Tuning a minibinder against a class II aldolase/adducin domain protein

Our target is the class II aldolase/adducin N-terminal domain-containing protein from a Chloroflexota bacterium.

Here is its sequence: MLIREQPATELTVATRILARAGALAPEGRITLRLHDVLYVAGRGVSSHTMTPYDIVSILLADGTPLFGVPPDDVDEYVAAHRDARGAESVGRGSDGVIVAALSLRACATALVARRRGEPGPDAASLERVWEELVADARISGALIGAFPNDP

And here is the starting minibinder: SLMDEAEKNLSPNQKANREFYDVFYDSLKEFSKENGISQKLAAKITQNFILGPEKDKEKTIEKLAKELAKEVSKEMIREVIDFFFSAEDKAFNQ

Structure prediction before any mutation:
Amino acid sequence: MLIREQPATELTVATRILARAGALAPEGRITLRLHDVLYVAGRGVSSHTMTPYDIVSILLADGTPLFGVPPDDVDEYVAAHRDARGAESVGRGSDGVIVAALSLRACATALVARRRGEPGPDAASLERVWEELVADARISGALIGAFPNDP
Amino acid sequence: SLMDEAEKNLSPNQKANREFYDVFYDSLKEFSKENGISQKLAAKITQNFILGPEKDKEKTIEKLAKELAKEVSKEMIREVIDFFFSAEDKAFNQ
Repeated sequence: MLIREQPATELTVATRILARAGALAPEGRITLRLHDVLYVAGRGVSSHTMTPYDIVSILLADGTPLFGVPPDDVDEYVAAHRDARGAESVGRGSDGVIVAALSLRACATALVARRRGEPGPDAASLERVWEELVADARISGALIGAFPNDP
Repeated sequence: SLMDEAEKNLSPNQKANREFYDVFYDSLKEFSKENGISQKLAAKITQNFILGPEKDKEKTIEKLAKELAKEVSKEMIREVIDFFFSAEDKAFNQ
């Protein structure tokens, strides 16, 4: 997998996991920030069927779309990233609350835990919890078509 | 399986992407100054290359040249894309 394909693929996998867990608000998104560029699923994209080709990118400095048509609530994600400058990911949980985290995996696992009424994983358990969520999503078929070269 | 390969690469690849794009976008700022293109337009070209459905470099350059004809020359689009390719190749093939 090419380095340029990885941001979209990682965001797609996280989104599909969150959709399966019911961990996103309706039309809610999880983001990935790389430097000053924000990646997020485009307008009208279903979190259950999102592919790496459904990603849009935005310049954080002023919210300018660099590629694609941003979701209707894009300004909220931009504001959340500005307020939490160390965060590489934010997401709108099923209760409508935006959660921020230092990584995409940390944000996704925190949102699932929030949906389940559980404490989020600590740093030591994050990789294991993430791998369990991925394995569950694979077994259920929730990741079919989530990778750029999957049939 | 292709699924297994992609999943093995998610965590270390996210760290590598973070480092690569931090370095790349900082260096794109200097590239933009040296070549007389705004950093925003250079970033837009880069994102259209990264996220666009067309995977062939030359076809992407032709498409962007048509779409951005009023803003930037085809030659400048090529230079931005070549700069990204050079950075990507250096980071992951050396």

Everything said here about structures and binding comes from computational prediction, with nothing measured.

We begin with E7N, in the binder's first helix, where Glu7 has no lasting contact with the target. Predicted binding rises, and this mutant becomes the running best. Asn7 makes no lasting contact either. Elsewhere, binder Arg18 gains a salt bridge to target Glu10, and binder Glu88 loses a hydrogen bond to the backbone of target Arg4, so the effect is presumably indirect.

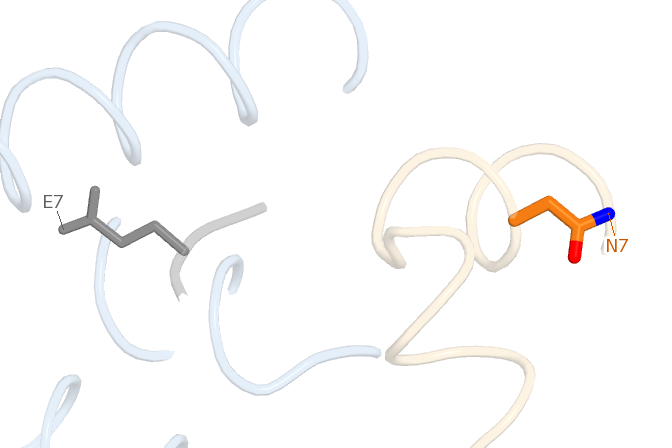
E7N, with the old binder laid onto the new pose, the old side chain gray and the new one orange; target residues, blue in close-ups, are too distant to appear here. Here and below, any dashes link polar atoms that lie close in one sampled model; a bond that most other predictions lack is treated as absent in the text.

Next we pair K40L with F92R. Lys40, in the binder's third helix, rests on target Leu59 and forms a salt bridge with target Asp62, while Phe92, in the fifth, lies against target Ile3. According to the prediction, this mutant binds far worse than the running best. It has no reliable pose. Losing either the charge pair or the hydrophobic contact could be responsible.

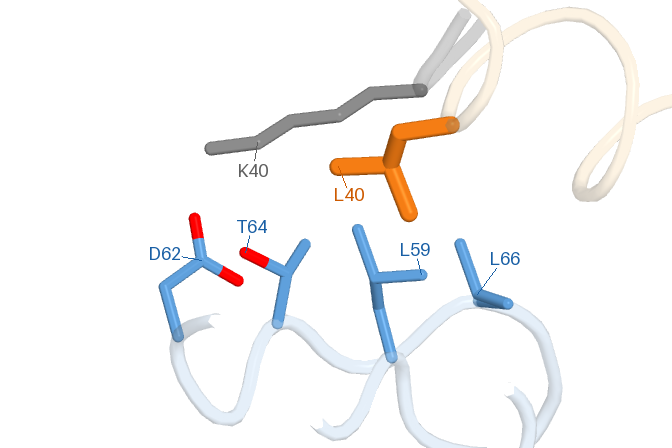
K40L, laid onto the earlier design's pose, with target Leu59, Asp62, Thr64 and Leu66.

K44L changes a third-helix lysine that leans on target Leu66. The predicted verdict is to drop it: much weaker binding. Leu44 meets target Phe67 instead, the binder shifts, and the salt bridges to target Glu10 and Asp62 disappear. Lysine's long, unbranched stem may fit this spot in a way leucine cannot.

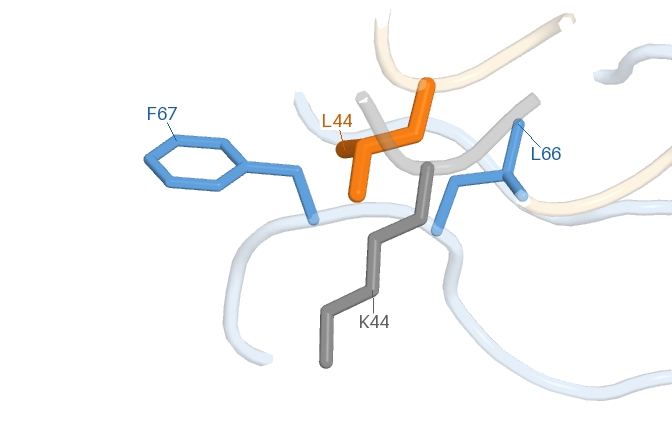
K44L, with target Leu66 and Phe67.

Now take Y25Q with F49S. Tyr25, in the binder's second helix, covers target His35 and Val37, and Phe49, in the third, lies against target Arg4. Together the mutations make predicted binding far weaker. The mutant cannot be placed on the target with confidence. Smaller polar side chains probably give up needed packing, though we cannot say which ring matters more.

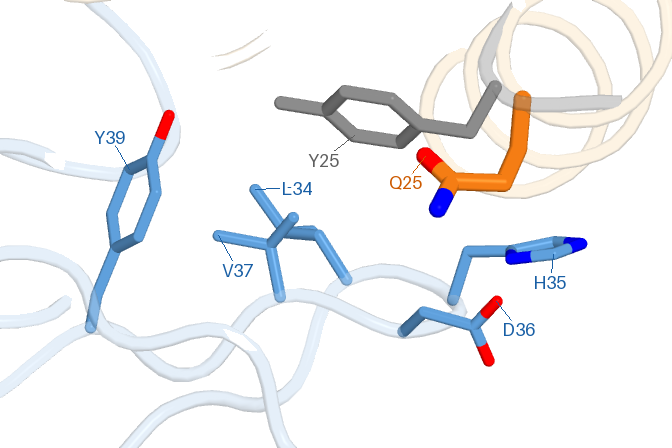
Y25Q, laid onto the earlier design's pose, with target residues including His35 and Val37.

G52W puts tryptophan in a binder loop, where Gly52 just grazes target Phe67. Modelled binding drops. Trp52 does find target Tyr53, but the pose moves and binder Arg18 loses its salt bridge to target Glu10. Making room for the large ring seems to cost more than it returns.

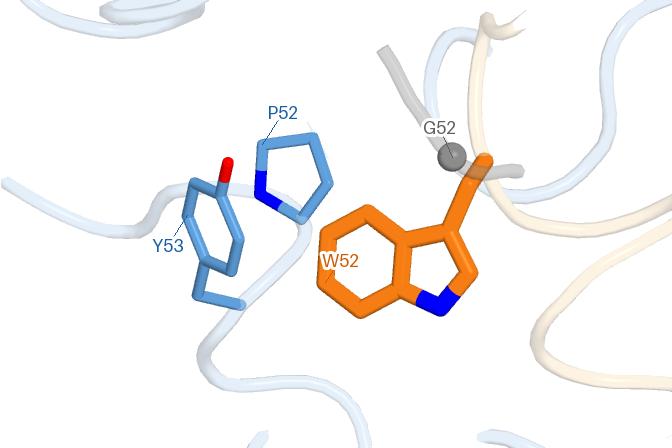
G52W, with the old binder laid onto the new pose, beside target Pro52 and Tyr53.

E88D shortens the binder's Glu88, a fifth-helix residue that forms a salt bridge with target Arg4. The prediction has this mutant binding far worse than the running best. Asp88 only brushes target Leu2 and Ile3, and the bridge is gone. The charge is unchanged, so the likely issue is reach.

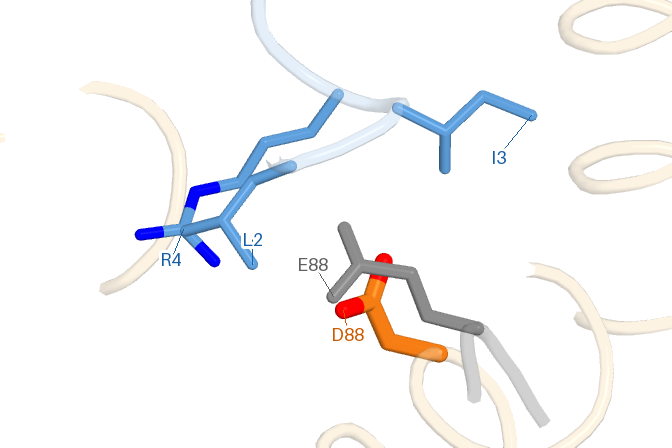
E88D, with target Leu2, Ile3 and Arg4.

N9D and N17V come together. The binder's loop residue Asn9 touches target Leu126. Its second-helix Asn17 sits against target Gln6 and Pro7, hydrogen bonding to that glutamine and to the backbone of target Ile3. This one is a keeper: predicted binding improves, and both mutations carry forward. Asp9 keeps its packing and adds a hydrogen bond to target Ser103. Val17 rests on target Pro7, while binder Asn13 takes over hydrogen bonding to target Gln6. Valine plausibly suits the nonpolar proline ring, but the credit belongs to the pair.

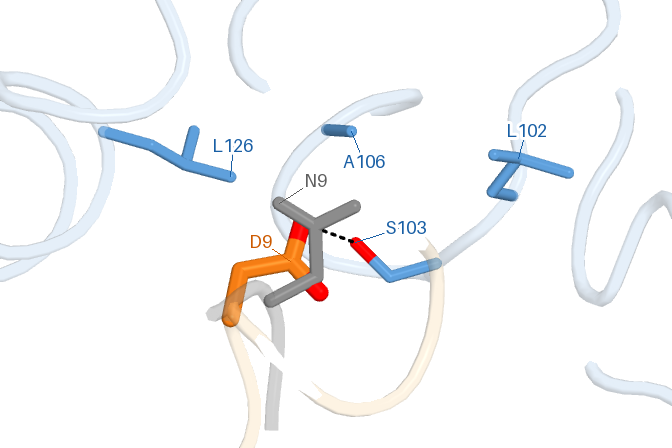
N9D, with target Leu102, Ser103, Ala106 and Leu126.

With E88S we return to binder Glu88, which in the running best only skims target Ile3 and Arg4. The mutation makes computed binding far weaker, and no dependable pose emerges. Such light contacts hardly explain that, although serine, like aspartate, may be too short to reach the arginine.

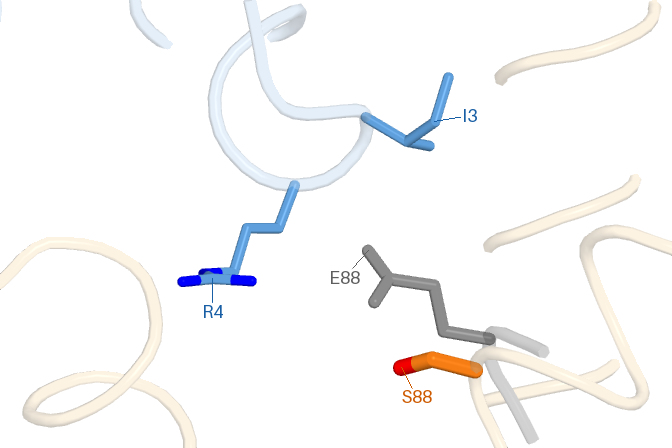
E88S, laid onto the earlier design's pose, with target Ile3 and Arg4.

Consider R18H with K40M. The binder's second-helix Arg18 forms salt bridges with the target's Glu10 and Glu88. Binder Lys40 pairs with target Asp62, lies along target Leu59 and Thr64, and hydrogen bonds to that threonine. Predicted binding drops sharply. His18 touches target Leu34 and hydrogen bonds to target Glu88, while Met40 scarcely meets target Thr64 and Leu66. Neither forms a salt bridge, which suggests that these acidic patches favor long, positive partners.

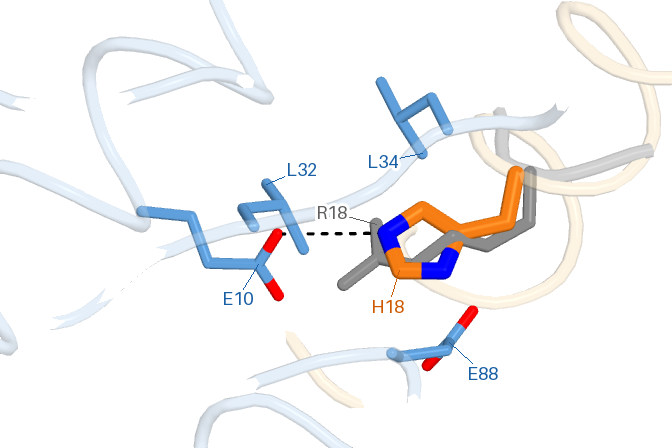
R18H, with target Glu10, Leu32, Leu34 and Glu88.

Q39Y replaces a third-helix glutamine that has no regular partner on the target. According to the prediction, the mutant binds better than the running best, and so takes its place. The binder's new Tyr39 hydrogen bonds to target Asp36 and packs against it and target Leu59. Binder Lys29 also gains a salt bridge to that aspartate. Tyrosine probably helps by spanning the gap with both a ring and a hydroxyl.

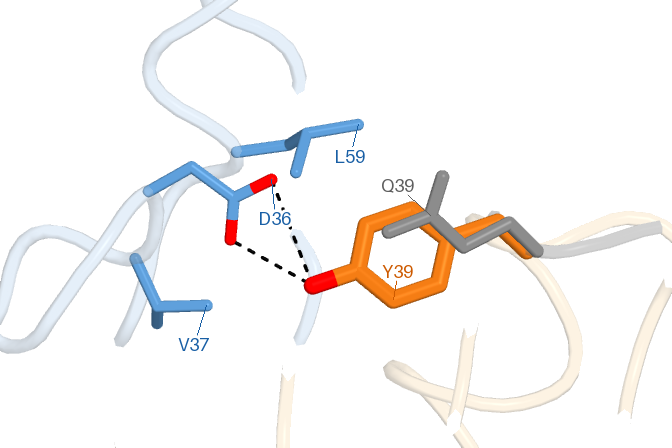
Q39Y, with target Asp36, Val37 and Leu59.

L51F enlarges a third-helix leucine nestled among the target's Tyr39, Ile55, Val56, Ser57 and Phe67. We set it aside: predicted binding is worse. Phe51 reaches target Ala8 but loses touch with target Val56 and Ser57. A flat ring may follow this largely hydrophobic surface less closely than leucine does.

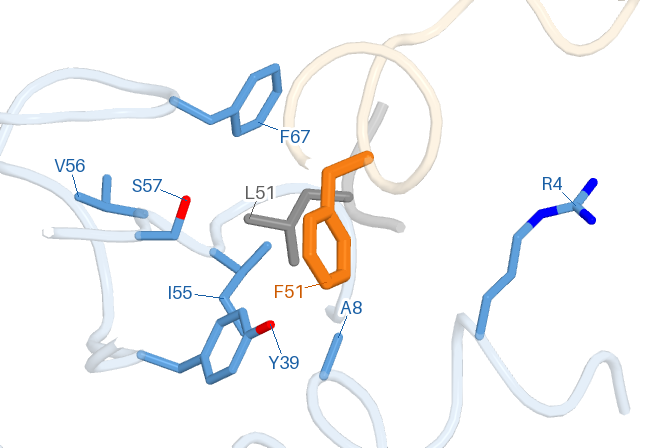
L51F, with target residues including Ala8, Tyr39, Ile55 and Phe67.

Now we combine Y39H and F49Y. Binder Tyr39 hydrogen bonds to target Asp36 and rests on it and target Leu59, while the backbone of binder Phe49 hydrogen bonds to target Arg4. The pair makes no real difference to predicted binding, and the running best stands. His39 barely reaches the tyrosine's partners, whereas Tyr49 keeps the backbone bond and adds packing against the arginine. A loss and a gain may be cancelling.

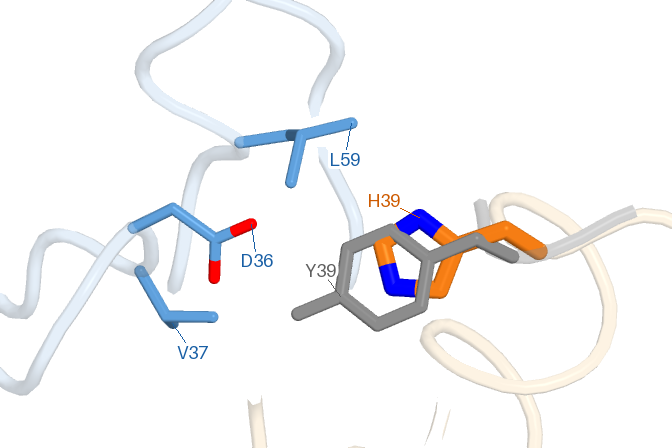
Y39H, with target Asp36, Val37 and Leu59.

D22N removes the charge from a second-helix aspartate that hydrogen bonds to target His35. Modelled binding stays level, so we retain Asp22. Asn22 lies against the same histidine and hydrogen bonds to its backbone. Apparently a neutral polar group can serve here too.

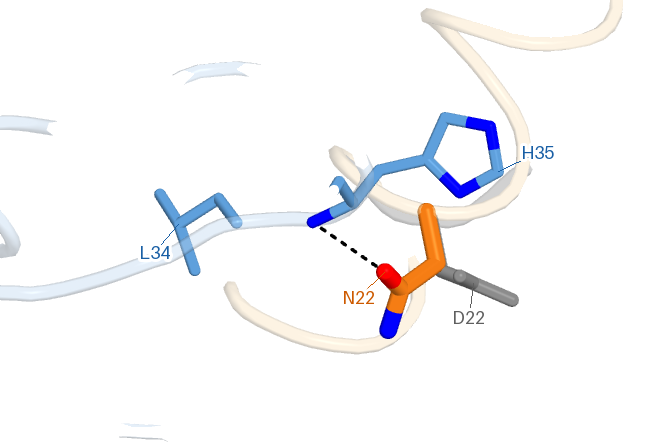
D22N, with target Leu34 and His35.

Next are N48S and E88I. The binder's third-helix Asn48 touches target Phe67, and its Glu88 forms a salt bridge with target Arg4. This mutant is predicted to bind worse than the running best. Ser48 still touches the phenylalanine, but Ile88 has no lasting contact, and binder Lys55 loses its salt bridge to target Glu5. The missing glutamate is the natural suspect, though N48S may contribute.

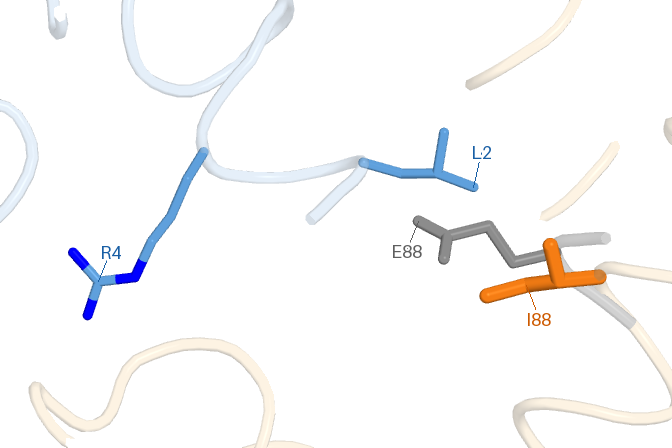
E88I, with target Leu2 and Arg4.

G52D revisits the binder's loop glycine, now in faint contact with target Tyr53 and Phe67. We pass on it: computed binding is weaker. Asp52 merely grazes the phenylalanine, and neighboring binder Leu51 loses contact with target Val56. Since tryptophan also fares worse, the loop may need glycine's small size or backbone freedom.

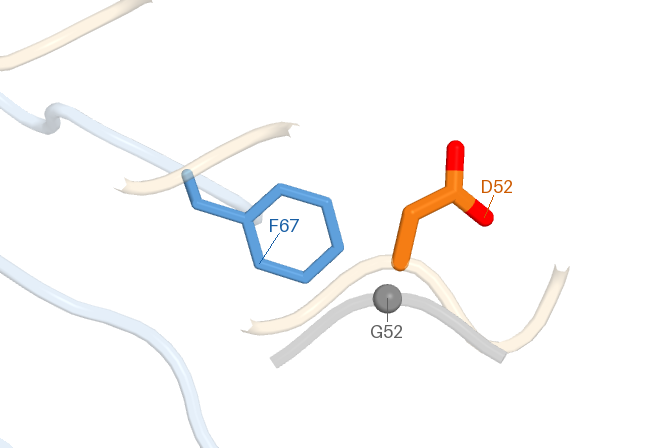
G52D, with target Phe67.

F85L trims a fifth-helix phenylalanine that only brushes target Arg4. The mutation makes predicted binding stronger, and we carry it forward. Leu85 touches the arginine just as lightly. Elsewhere, binder Gln47 gains packing against target Tyr39 and binder Asn48 hydrogen bonds to the backbone of target Leu66, while other contacts lapse. Leucine may help the helices settle, but its own contacts do not explain the gain.

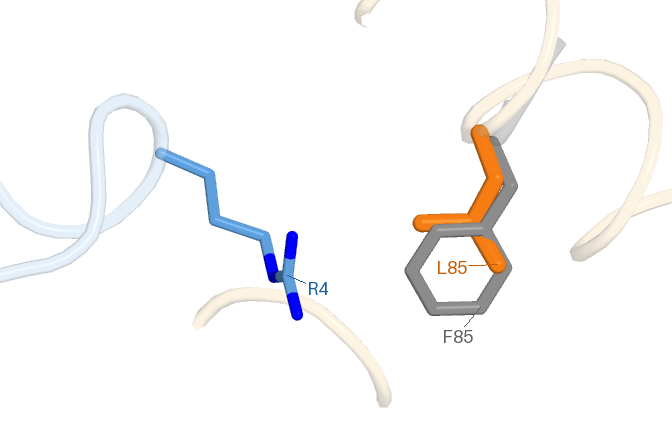
F85L, with target Arg4.

D9G removes the side chain of the binder's loop residue Asp9, which hydrogen bonds to target Ser103 and touches target Leu126. Predicted binding holds about level, and Asp9 stays. Gly9 uses its backbone to hydrogen bond with target Arg105, which may offset the lost contacts.

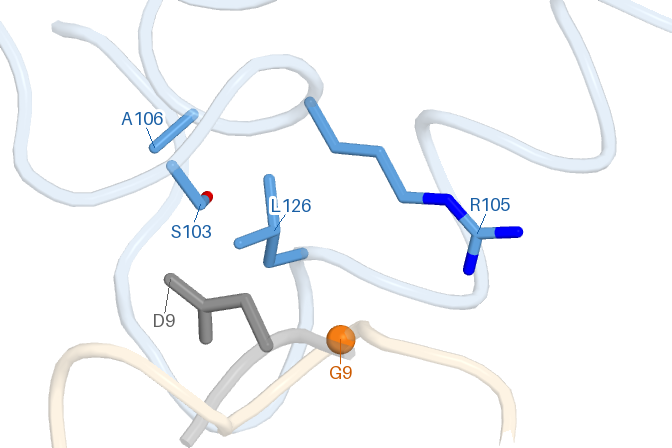
D9G, with target Ser103, Arg105, Ala106 and Leu126.

L85Y puts a ring back where binder Leu85 skims target Arg4. According to the prediction, the mutant binds worse than the running best. Tyr85 also only skims the arginine, and binder Glu88 loses its hydrogen bond to that residue's backbone. With leucine ahead of both phenylalanine and tyrosine, aromatic bulk seems a poorer fit here.

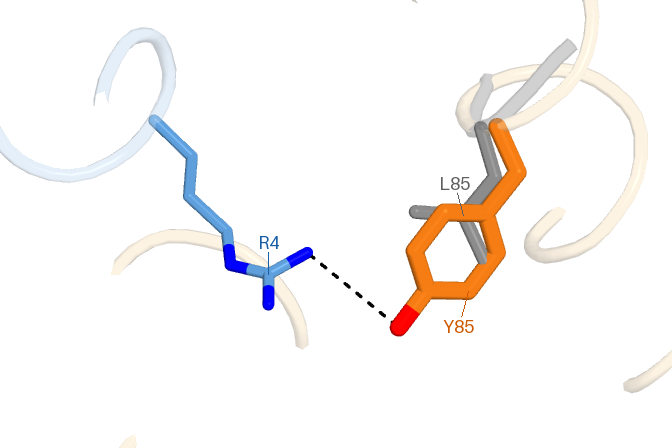
L85Y, with target Arg4.

The best design overall therefore carries E7N, N9D, N17V, Q39Y and F85L. It is predicted to bind far better than the start, with a confidently modelled interface.

Here is its sequence: SLMDEANKDLSPNQKAVREFYDVFYDSLKEFSKENGISYKLAAKITQNFILGPEKDKEKTIEKLAKELAKEVSKEMIREVIDFFLSAEDKAFNQ

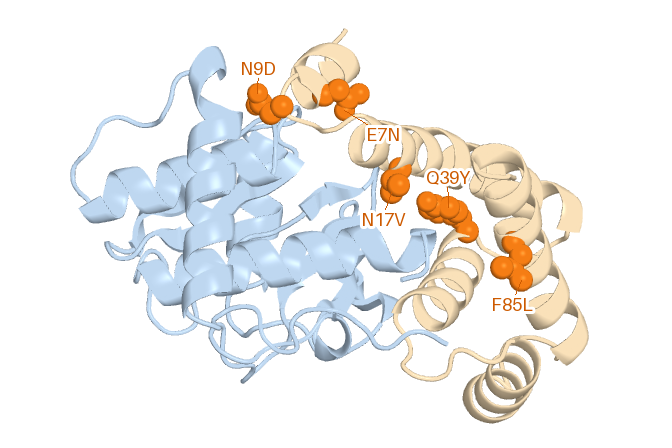
The whole final complex, with the target pale blue, the binder pale orange and the side chains that differ from the start as orange spheres.

So what does this target want? The predictions favor long, charged side chains facing its own charges: binder Arg18 for target Glu10 and Glu88, binder Lys40 for target Asp62, and binder Glu88 for target Arg4. The evidence is cleanest at binder position 88, where even aspartate falls well short. Arg18 and Lys40 change only in double mutants.

Along the target's strands, the predictions favor close-fitting packing: binder Leu51 against target Ile55 and Phe67, binder Lys44 along target Leu66, and probably an aromatic at binder position 25 over target His35 and Val37. Binder Gln47, never varied, hydrogen bonds to target Tyr39 and Ser57. They also favor tyrosine at binder position 39, reaching target Asp36, and, for less obvious reasons, binder Asn7 and Leu85. Binder Val17 is supported as part of a pair, while positions 9 and 22 allow some latitude.

What the predictions discourage in the binder is shortening or neutralizing those long charged residues, stripping the rings from positions 25 and 49 together, replacing Gly52, putting leucine at 44, or placing aromatic bulk at 51 or 85.